# Reviewing an antibody Fv against a RimI-like acetylase

A glutamine on a target helix stood out in this site, met in the starting model by both the heavy and light chains of an antibody Fv. The target was the ribosomal protein S18 acetylase RimI-like enzyme from Pseudoteredinibacter.

Target sequence: MPNRKVHECHLDELNEAHWSLMLMADPDREVISNYLPDCRIFSVNTNGSPIALALLLGAESAYGKKLALSEGEAELINIAVILEQQGKGLAKQLIQHCIEVGRQDGLRSLWIGTGNSSLSQLALYQKMGFRLHHIVPDYFSEYPETIIENGIECLDMLRLQLRFECEVSDVRTEN

Starting design: VH: EVQLVESGGGLVQPGKSLKLSCEASGFTFSRYAMHWVRQAPGRGLESVAYIRYDGLIKKYADAVKGRFTVSRDNAKNLLFLQMNILKSEDTAMYYCARLLSPDDYWGQGTMVTVSS VL: DIQMTQSPSSLPASLGDRVTINCQASQDLLDSLNWYQQKPGKAPKLLIYYVDYLADGVPSRFSGSGSGRDSSFTISSLESEDIGSYYCQQSRQLPFTFGPGTKLEIK

Predicted structure:
């Protein structure tokens, strides 16, 4: 197996390759610029260049509060894999890493969203323990270009949530 | 370049106390949960304690609840294990660890021997 | 807490053998299952994480498989440097727990 180490990036390490990845998942540079400084940034690299990227946004951040994330929540707000490396488990690896980060951070839940047309992502997220929570109808209808996947027009945002179990008897509130 | 260095182990009598330290370097310590894991001579690995990145949530193995306290000083990059009312079954190598796959890091361990 | 078991507890094998170690959990791990190697006198070393991903620098003769409660670890062709103890570990729920270990020995 090639090197599959997950690297946590500082914001000043990001270059055009990182931006190209982020823009694959969210094609609006101004929107990315608004949330990126508030994210933890994870990449998988080959020869010093990122081939996959994930952004994890916490509720305590300024942008997380703007999105009305509840206390103890986080969101995988951007995840992408370069075309040549898709289908090789890199997205799963990054999502699993973020789940473990969230678990050890004591999060109550982790959010992820996908379009109604993204059937393989929907299957992957459910296999990883995310459950469908709600739909934001027509979320993509205001995007400038129509997206068609699997012969399906991408219109709605499907919101999925992974809940972390927290045993009350094992939680110590040291107040 | 991540390093975890435990200290404070030694020989101690049952019923007494000992405080272990772990100094972390090479990563932003204050962003990561930390673990203490022990291994009795000739035995398997046993989790002892967990502490969240900010020190506000802690979890313990049943065998040490009420006797051990994990803590951290994020300004000094230090992790601690206060061990009170020590018993012979607490004899073990104690490891400081950051258990976040794929980047697991373990210290070299510090030996605690509880013997009358 | 999630209970972990391993089989066998001791495994004598010859160089070049295919070796398999099994691990069971008391509940579904959702792929939050790791494998560690420990050499005498050394800290454990992560070999495999998330069931089947190799850690950095781990030879391709090591592999993992499994789902749900059941996982296995395989060495396709045993080499002399593979002697040591092997532990599965769940990261599905805190506190993390380890299997009791498998001691791998050359016959």
């Amino acid at each position: 197996m090639p090197n599959r180490k997950v690297h946590e990036c500082h914001l000043d390490e990001l270059n055009e390759a990182h931006w190209s990845l982020m823009l694959m998942a969210d094609p609006d540079r101004e929107v990315i610029s608004n949330y990126l400084p508030d994210c933890r940034i994870f990449s998988v690299n080959t020869n010093g260049s990122p081939i996959a990227l994930a952004l994890l946004l916490g509720a305590e951040s300024a942008y997380g509060k703007k999105l009305a994330l509840s206390e103890g929540e986080a969101e995988l707000i951007n995840i992408a894999v370069i075309l040549e490396q898709q289908g090789k488990g890199l997205a799963k690896q990054l999502i699993q890493h973020c789940i473990e980060v969230g678990r050890q951070d004591g999060l109550r839940s982790l959010w992820i969203g996908t379009g109604n047309s993204s059937l393989s992502q929907l299957a992957l997220y459910q296999k990883m323990g995310f459950r469908l929570h709600h739909i934001v109808p027509d979320y993509f209808s205001e995007y400038p270009e129509t997206i068609i996947e699997n012969g399906i027009e991408c219109l709605d945002m499907l919101r999925l949530q992974l809940r972390f179990e927290c045993e009350v008897s094992d939680v110590r509130t040291e107040n | 370049e991540v390093q975890l260095v435990e200290s404070g182990g030694g020989l101690v009598q049952p019923g007494k106390s000992l405080k272990l330290s772990c100094e972390a370097s090479g990563f932003t310590f204050s962003r990561y949960a930390m673990h203490w894991v022990r291994q009795a001579p000739g035995r398997g690995l046993e989790s002892v304690a967990y502490i969240r990145y900010d020190g506000l949530i802690k979890k313990y193995a049943d065998a040490v609840k009420g006797r051990f306290t994990v803590s951290r000083d994020n300004a000094k990059n230090l992790l601690f294990l206060q061990m009170n009312i020590l018993k012979s079954e607490d004899t073990a190598m104690y490891y400081c660890a950051r258990l976040l796959s794929p980047d697991d890091y373990w210290g070299q361990g510090t030996m605690v021997t509880v013997s009358s | 807490d999630i209970q972990m078991t391993q089989s066998p507890s001791s495994l004598p094998a010859s160089l070049g053998d295919r070796v398999t170690i099994n691990c069971q959990a008391s509940q579904d791990l959702l792929d939050s299952l790791n494998w560690y190697q420990q050499k005498p006198g050394k800290a454990p070393k992560l070999l495999i994480y998330y069931v089947d991903y190799l850690a950095d620098g781990v030879p391709s003769r090591f592999s993992g498989s499994g789902s749900g409660r059941d996982s296995s670890f395989t060495i396709s062709s045993l080499e002399s440097e593979d002697i040591g103890s092997y532990y599965c570990q769940q990261s599905r729920q805190l506190p993390f727990t380890f299997g009791p270990g498998t001691k791998l020995e050359i016959k």

All structures and binding changes came from computational predictions, not from measurement. Numbering is sequential along each chain rather than by an antibody scheme, and binder residues are marked heavy or light.

## Step 1: Heavy 101 and light 53

The variant with aspartate in place of heavy Ser101 and threonine in place of light Tyr53 was predicted to be a far weaker binder than the starting design. The serine's backbone had hydrogen-bonded to target His97, while the tyrosine had bonded to the backbone of target Gly89 and rested against Gln93. The variant could not be placed reliably, so neither substitution could be singled out.

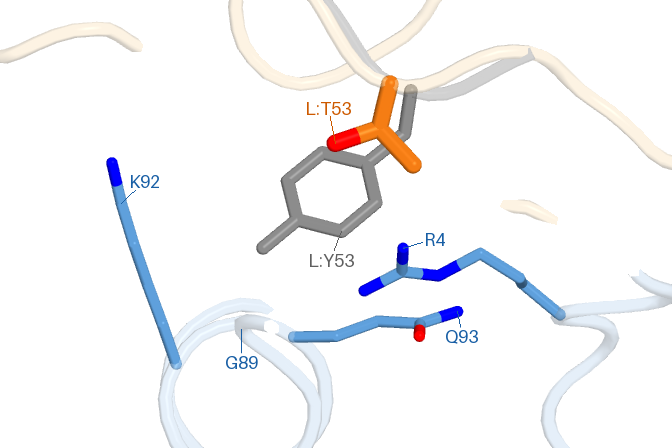
Threonine (new, orange) in place of light Tyr53 (old, gray), laid onto the earlier pose, with target Arg4, Gly89, Lys92 and Gln93 in blue. Dashes in these pictures mark polar contacts in a single prediction; only those that persist from model to model count as bonds in the text.

## Step 2: Heavy 99

With tyrosine in place of heavy Leu99, the binder was expected to bind less avidly than the running best, still the starting design. The backbone hydrogen bond to target Gln104 survived. Heavy Pro102 and Asp103 gained contacts with target Lys5, and light Tyr50 bonded to the backbone of target Gln96 as light Ser32 lost its bond to that residue. The larger ring may have disturbed the surrounding loops.

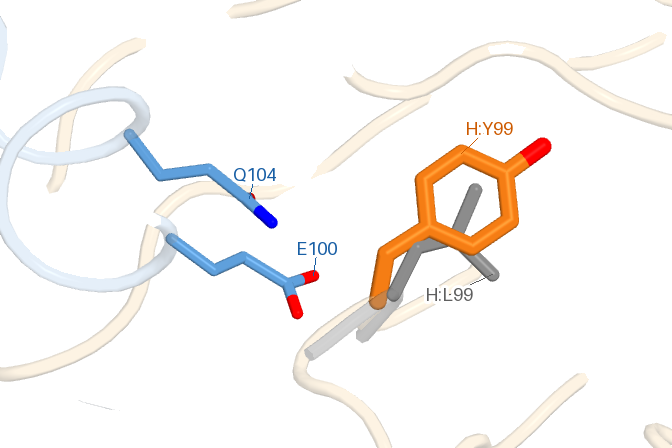
Tyrosine in place of heavy Leu99, with target Glu100 and Gln104.

## Step 3: Heavy 99

Asparagine in place of heavy Leu99 was expected to weaken the complex greatly. The contacts did not explain this: the backbone bond to target Gln104 remained, and heavy Asp103 gained a salt bridge to target Lys5. Taken with the tyrosine result, it suggested that a medium-sized aliphatic side chain supported this loop best.

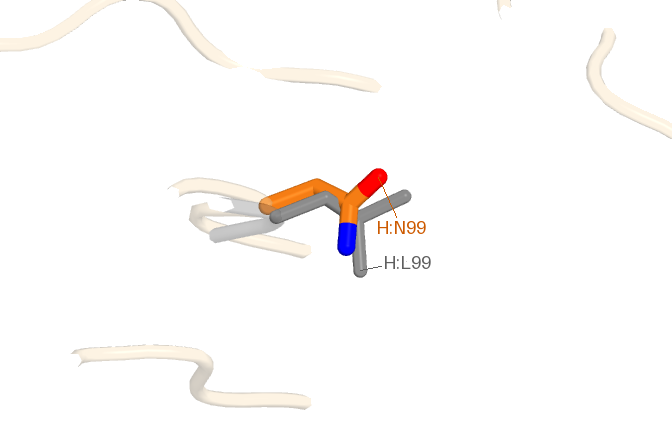
Asparagine in place of heavy Leu99, with no target residue near enough to draw.

## Step 4: Light 54

Isoleucine in place of light Leu54 made the binder tighter in the model, and it was carried forward. Leucine had made no steady target contact, and isoleucine only grazed target Asn3 and Arg4. So little contact hardly explained the gain, although branching nearer the backbone may have adjusted CDR-L2.

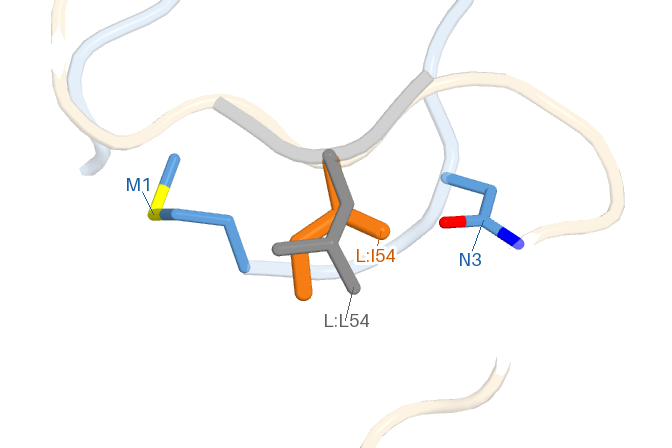
Isoleucine in place of light Leu54, with target Met1 and Asn3.

## Step 5: Heavy 50 and 102, light 31 and 96

Serine in place of heavy Tyr50, glutamate in place of heavy Pro102, serine in place of light Asp31 and histidine in place of light Phe96 gave a weaker predicted binder than the running best. Target Gln104 lost the tyrosine's packing and hydrogen bond, and histidine only brushed it where phenylalanine had packed. The salt bridge to target Lys92 also went, while glutamate kept proline's contact with target Val6. New bonds elsewhere, to target Glu100 and Lys5, apparently did not compensate.

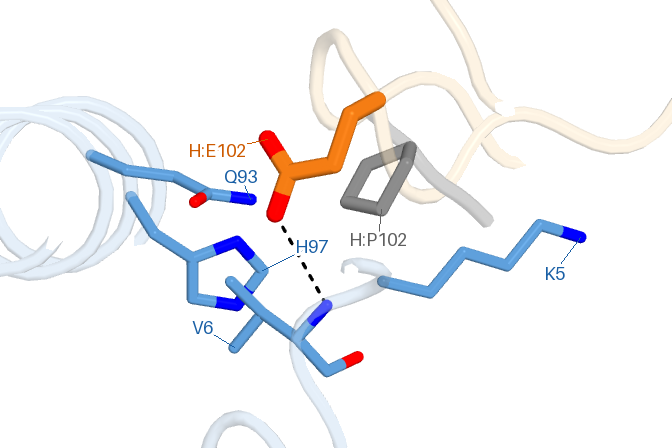
Glutamate in place of heavy Pro102, with target Lys5, Val6, Gln93 and His97.

## Step 6: Light 31 and 53

The binder with proline in place of light Asp31 and threonine in place of light Tyr53 was expected to bind less avidly than the running best. Proline gave up the salt bridge to target Lys92. Threonine bonded to that lysine but lost the tyrosine's contacts with target Met1, Gly89 and Gln93. The pose shifted, gaining heavy-chain contacts with target Arg40 and Glu8 while losing others with Val6 and His97.

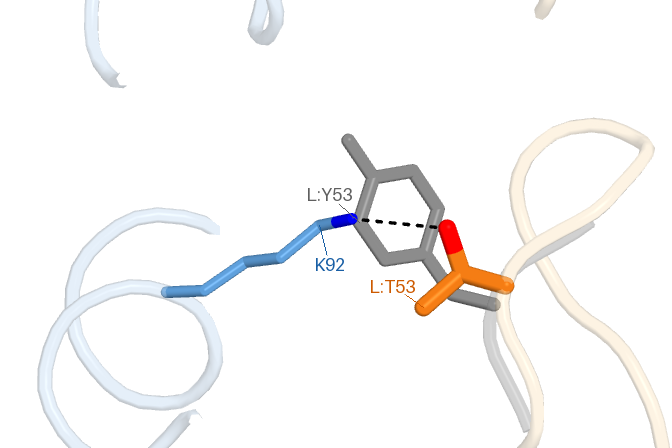
Threonine in place of light Tyr53 beside target Lys92, with the old binder laid onto the new pose.

## Step 7: Heavy 57 and 100

Leucine in place of heavy Ile57 and arginine in place of heavy Leu100 were expected to weaken the complex sharply. Heavy Ile57 had only skimmed target Gly106, whereas heavy Leu100 had nestled against target His97, Glu100 and Val101. No dependable pose emerged. A long, charged side chain plausibly fitted that patch poorly, though arginine was not tested alone.

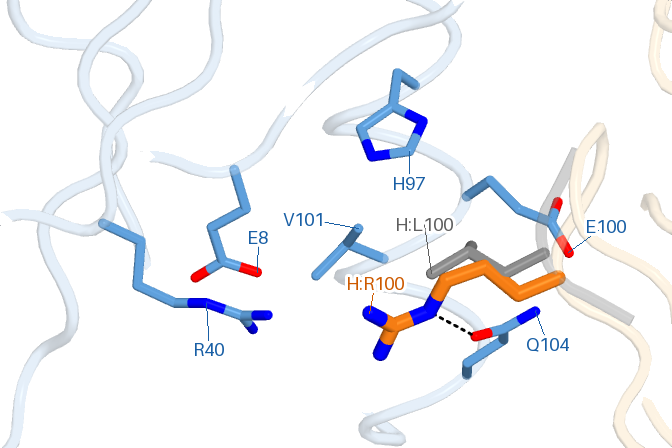
Arginine in place of heavy Leu100, with target Glu8, Arg40, His97, Glu100, Val101 and Gln104.

## Step 8: Heavy 53 and 56, light 54 and 92

Histidine in place of heavy Tyr53, serine in place of heavy Leu56, leucine in place of light Ile54 and phenylalanine in place of light Arg92 made the modelled binding looser. Histidine kept little of the tyrosine's packing against target Asp105, and heavy position 56 remained without steady contact. Phenylalanine preserved the backbone bond to target Arg103 and removed a like charge beside it. Any relief may have been outweighed by the lost packing and the reversal of step 4.

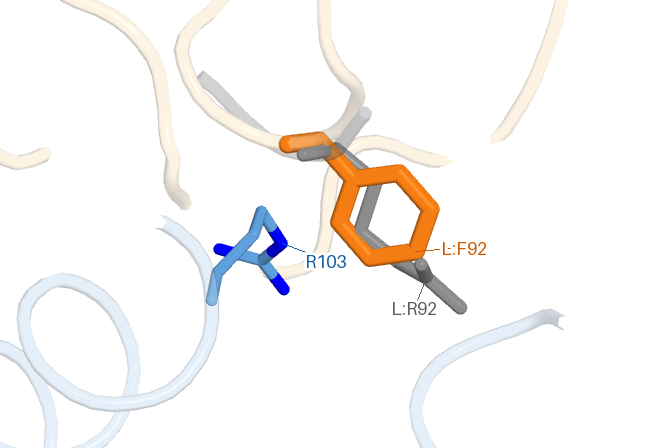
Phenylalanine in place of light Arg92, with target Arg103.

## Step 9: Light 31, 50, 55 and 96

A light chain with leucine in place of Asp31, phenylalanine in place of Tyr50, proline in place of Ala55 and tyrosine in place of Phe96 gave a far weaker predicted binder. Leucine traded the salt bridge to target Lys92 for packing against Lys127. Phenylalanine stayed on target Gln96 but exchanged His97 for Met128. Proline, like alanine, grazed target Asn3, and tyrosine added a hydrogen bond to target Gln104. The lost charge pair was one possible cause.

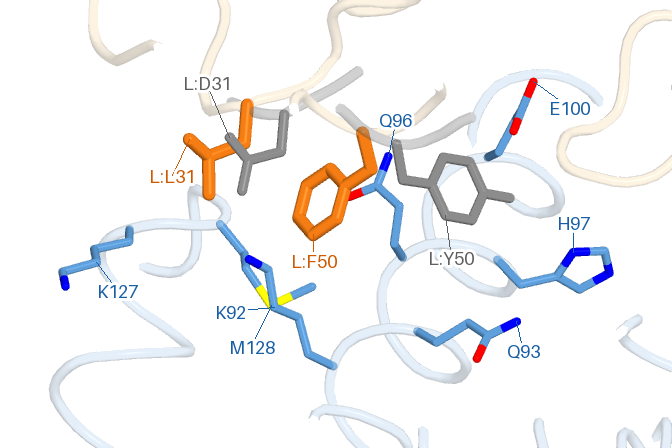
Phenylalanine in place of light Tyr50 and leucine in place of light Asp31, with target residues including Lys92, Gln96, His97, Lys127 and Met128.

## Step 10: Heavy 33

With histidine in place of heavy Ala33, the binder was expected to bind far less avidly than the running best. Alanine had sat directly against target Gln104, and the variant had no trustworthy placement. A space that suited a methyl group probably could not hold a ring.

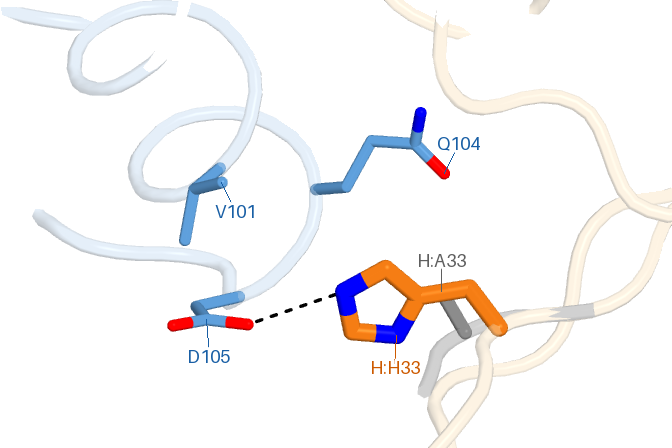
Histidine in place of heavy Ala33, with target Val101, Gln104 and Asp105.

## Step 11: Light 50, 53, 55 and 91

On the light chain, asparagine in place of Tyr50, phenylalanine in place of Tyr53, valine in place of Ala55 and glutamine in place of Ser91 were expected to weaken the complex greatly. The tyrosines had covered target Gln93, Gln96 and His97, the serine had bonded to target Glu100 and Arg103, and the alanine had brushed target Asn3. The new pose was too uncertain to show which change mattered.

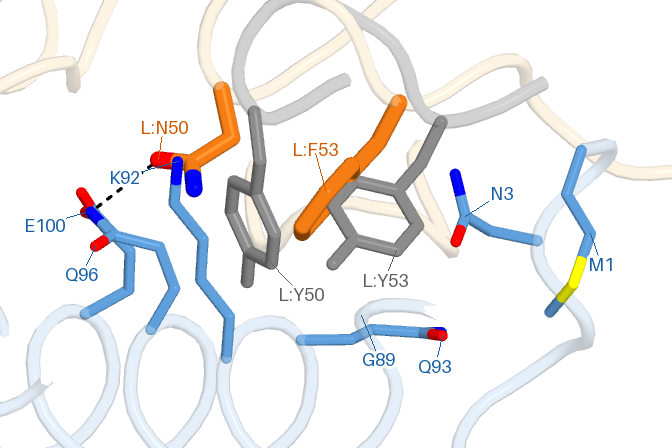
Phenylalanine in place of light Tyr53 and asparagine in place of light Tyr50, with target residues including Gly89, Lys92, Gln93 and Gln96.

## Step 12: Heavy 105

Histidine in place of heavy Tyr105 left predicted binding neither appreciably tighter nor looser, and it was not kept. Only a glancing contact with target Lys5 disappeared, suggesting that this contact contributed little.

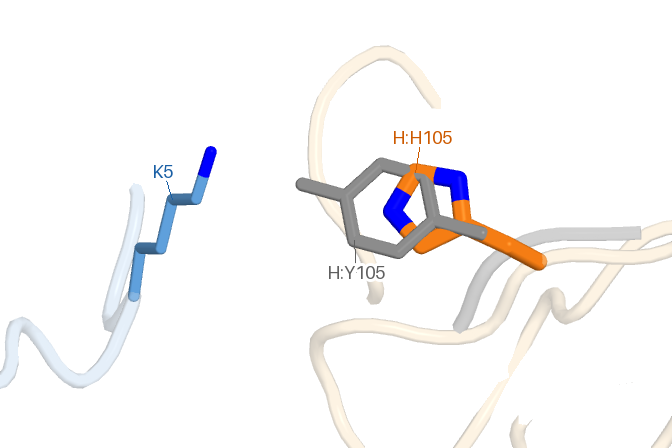
Histidine in place of heavy Tyr105, with target Lys5.

## Step 13: Heavy 52 and light 92

The variant with lysine in place of heavy Arg52 and phenylalanine in place of light Arg92 was a stronger predicted binder and became the running best. Lysine still lay against target Asp105 but lost the hydrogen bond to its backbone. Phenylalanine kept the backbone bond to target Arg103 without setting a positive charge beside it. Reduced repulsion was a plausible explanation, but neither substitution was isolated, and the same phenylalanine had been part of the loss in step 8.

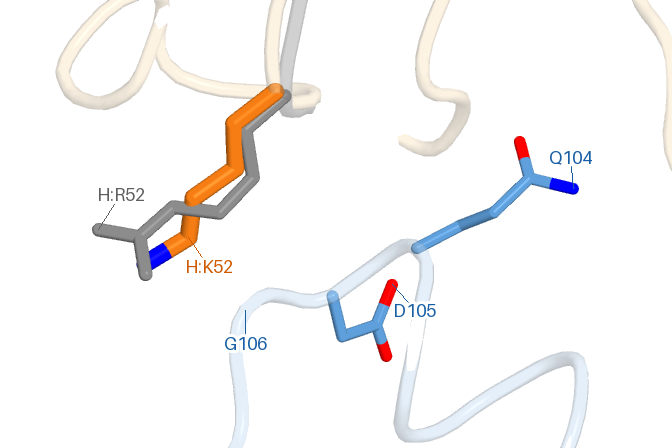
Lysine in place of heavy Arg52, with target Gln104, Asp105 and Gly106.

## Step 14: Light 56 and 91

The binder with glutamate in place of light Asp56 and asparagine in place of light Ser91 was expected to bind about as avidly as the running best. Glutamate brushed target Lys5 as well as Asn3. Asparagine retained the backbone bond to target Arg103 and added a hydrogen bond to Glu100, which perhaps only repaid the cost of displacing water. Neither was kept.

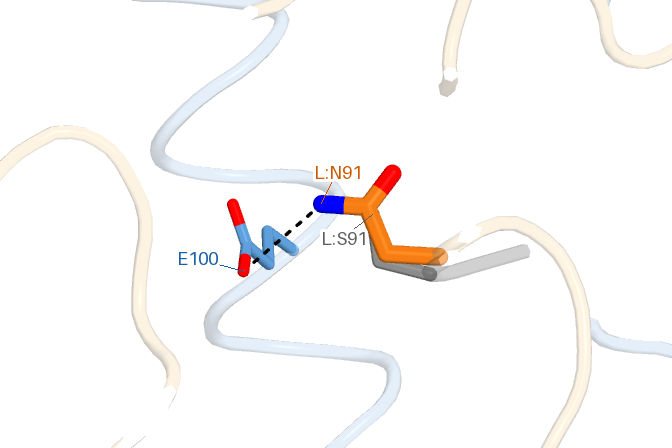
Asparagine in place of light Ser91, with target Glu100.

## Step 15: Light 50

Isoleucine in place of light Tyr50 was expected to leave the complex about as stable, and the running best stood. Packing against target Gln96 persisted while that against His97 was lost, and heavy Lys52 gained a bond to the backbone of target Asp105. The aromatic ring appeared dispensable here.

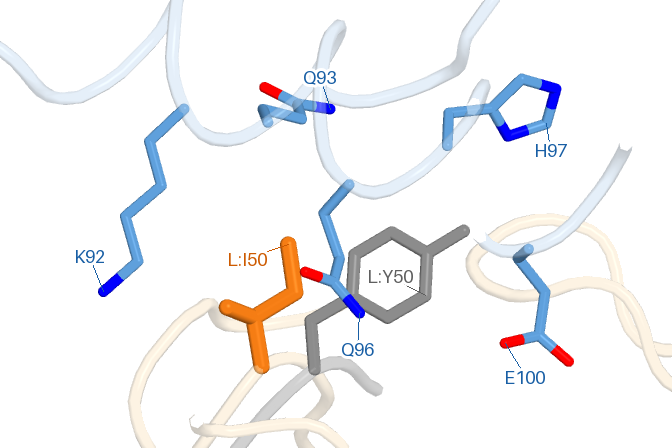
Isoleucine in place of light Tyr50, with target Lys92, Gln93, Gln96, His97 and Glu100.

## Step 16: Heavy 32 and 56, light 50 and 96

Alanine in place of heavy Tyr32, glycine in place of heavy Leu56, isoleucine in place of light Tyr50 and tyrosine in place of light Phe96 made predicted binding tighter, and all were kept. Neither heavy position had made steady contact, though glycine now grazed target Ser169. Isoleucine again held target Gln96 without His97, and the new tyrosine added a hydrogen bond to the ring's packing against target Gln104.

Elsewhere, heavy Lys52 bonded to the backbone of target Asp105, heavy Ser101 bonded to target Glu100, and heavy Lys59 met target Glu167. Isoleucine alone had been neutral and the tyrosine had appeared in the loss at step 9, so the credit belonged to the combination.

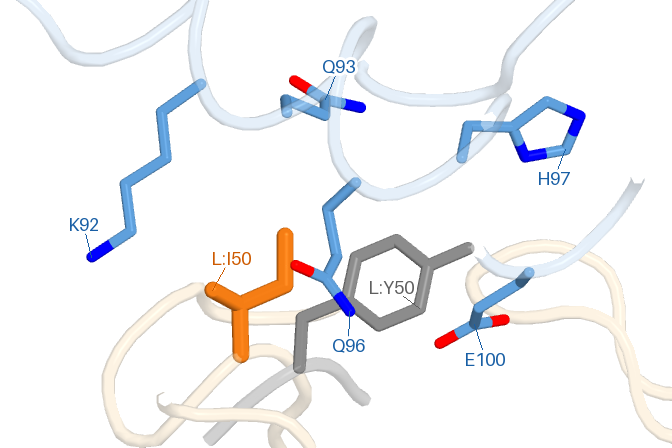
Isoleucine in place of light Tyr50, shown among target Lys92, Gln93, Gln96, His97 and Glu100.

## The final design and what the target wants

Step 16 gave the overall best design, predicted to bind far better than the start through a confidently modelled interface. It carried heavy Ala32, Lys52 and Gly56 with light Ile50, Ile54, Phe92 and Tyr96.

Final design: VH: EVQLVESGGGLVQPGKSLKLSCEASGFTFSRAAMHWVRQAPGRGLESVAYIKYDGGIKKYADAVKGRFTVSRDNAKNLLFLQMNILKSEDTAMYYCARLLSPDDYWGQGTMVTVSS VL: DIQMTQSPSSLPASLGDRVTINCQASQDLLDSLNWYQQKPGKAPKLLIYIVDYIADGVPSRFSGSGSGRDSSFTISSLESEDIGSYYCQQSFQLPYTFGPGTKLEIK

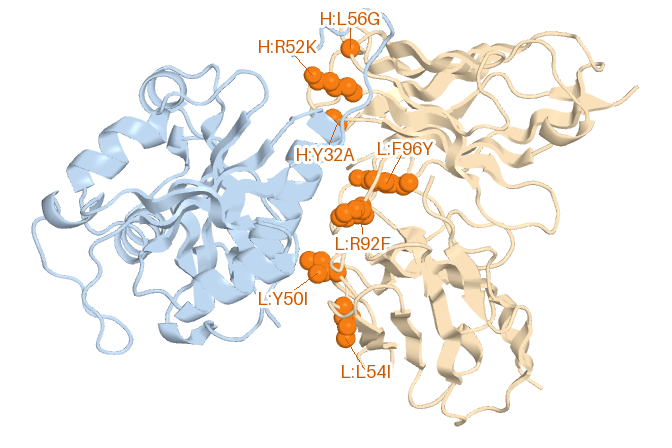
The final complex, with the target pale blue, the binder pale orange and side chains differing from the start as orange spheres.

The predictions favored a close enclosure of target Gln104: a small residue at heavy 33, hydrogen bonding from heavy His35, and aromatic rings at heavy 50 and light 96. In CDR-H3 they favored leucines at heavy 99 and 100, followed by serine at 101, the last two meeting target His97 and Glu100.

On the light chain, the best designs kept an acid at 31 for target Lys92 and tyrosine at 53 for target Gly89 and Gln93. An uncharged residue at light 92 seemed to suit target Arg103. These preferences came from combined substitutions, whereas isoleucine at light 54 helped alone, and light 50 accepted either tyrosine or isoleucine.

The predictions argued most directly against histidine at heavy 33 and tyrosine or asparagine at heavy 99. Less directly, they disfavored charges at heavy 100 and 101, shortening light Tyr53, and surrendering the salt bridge to target Lys92.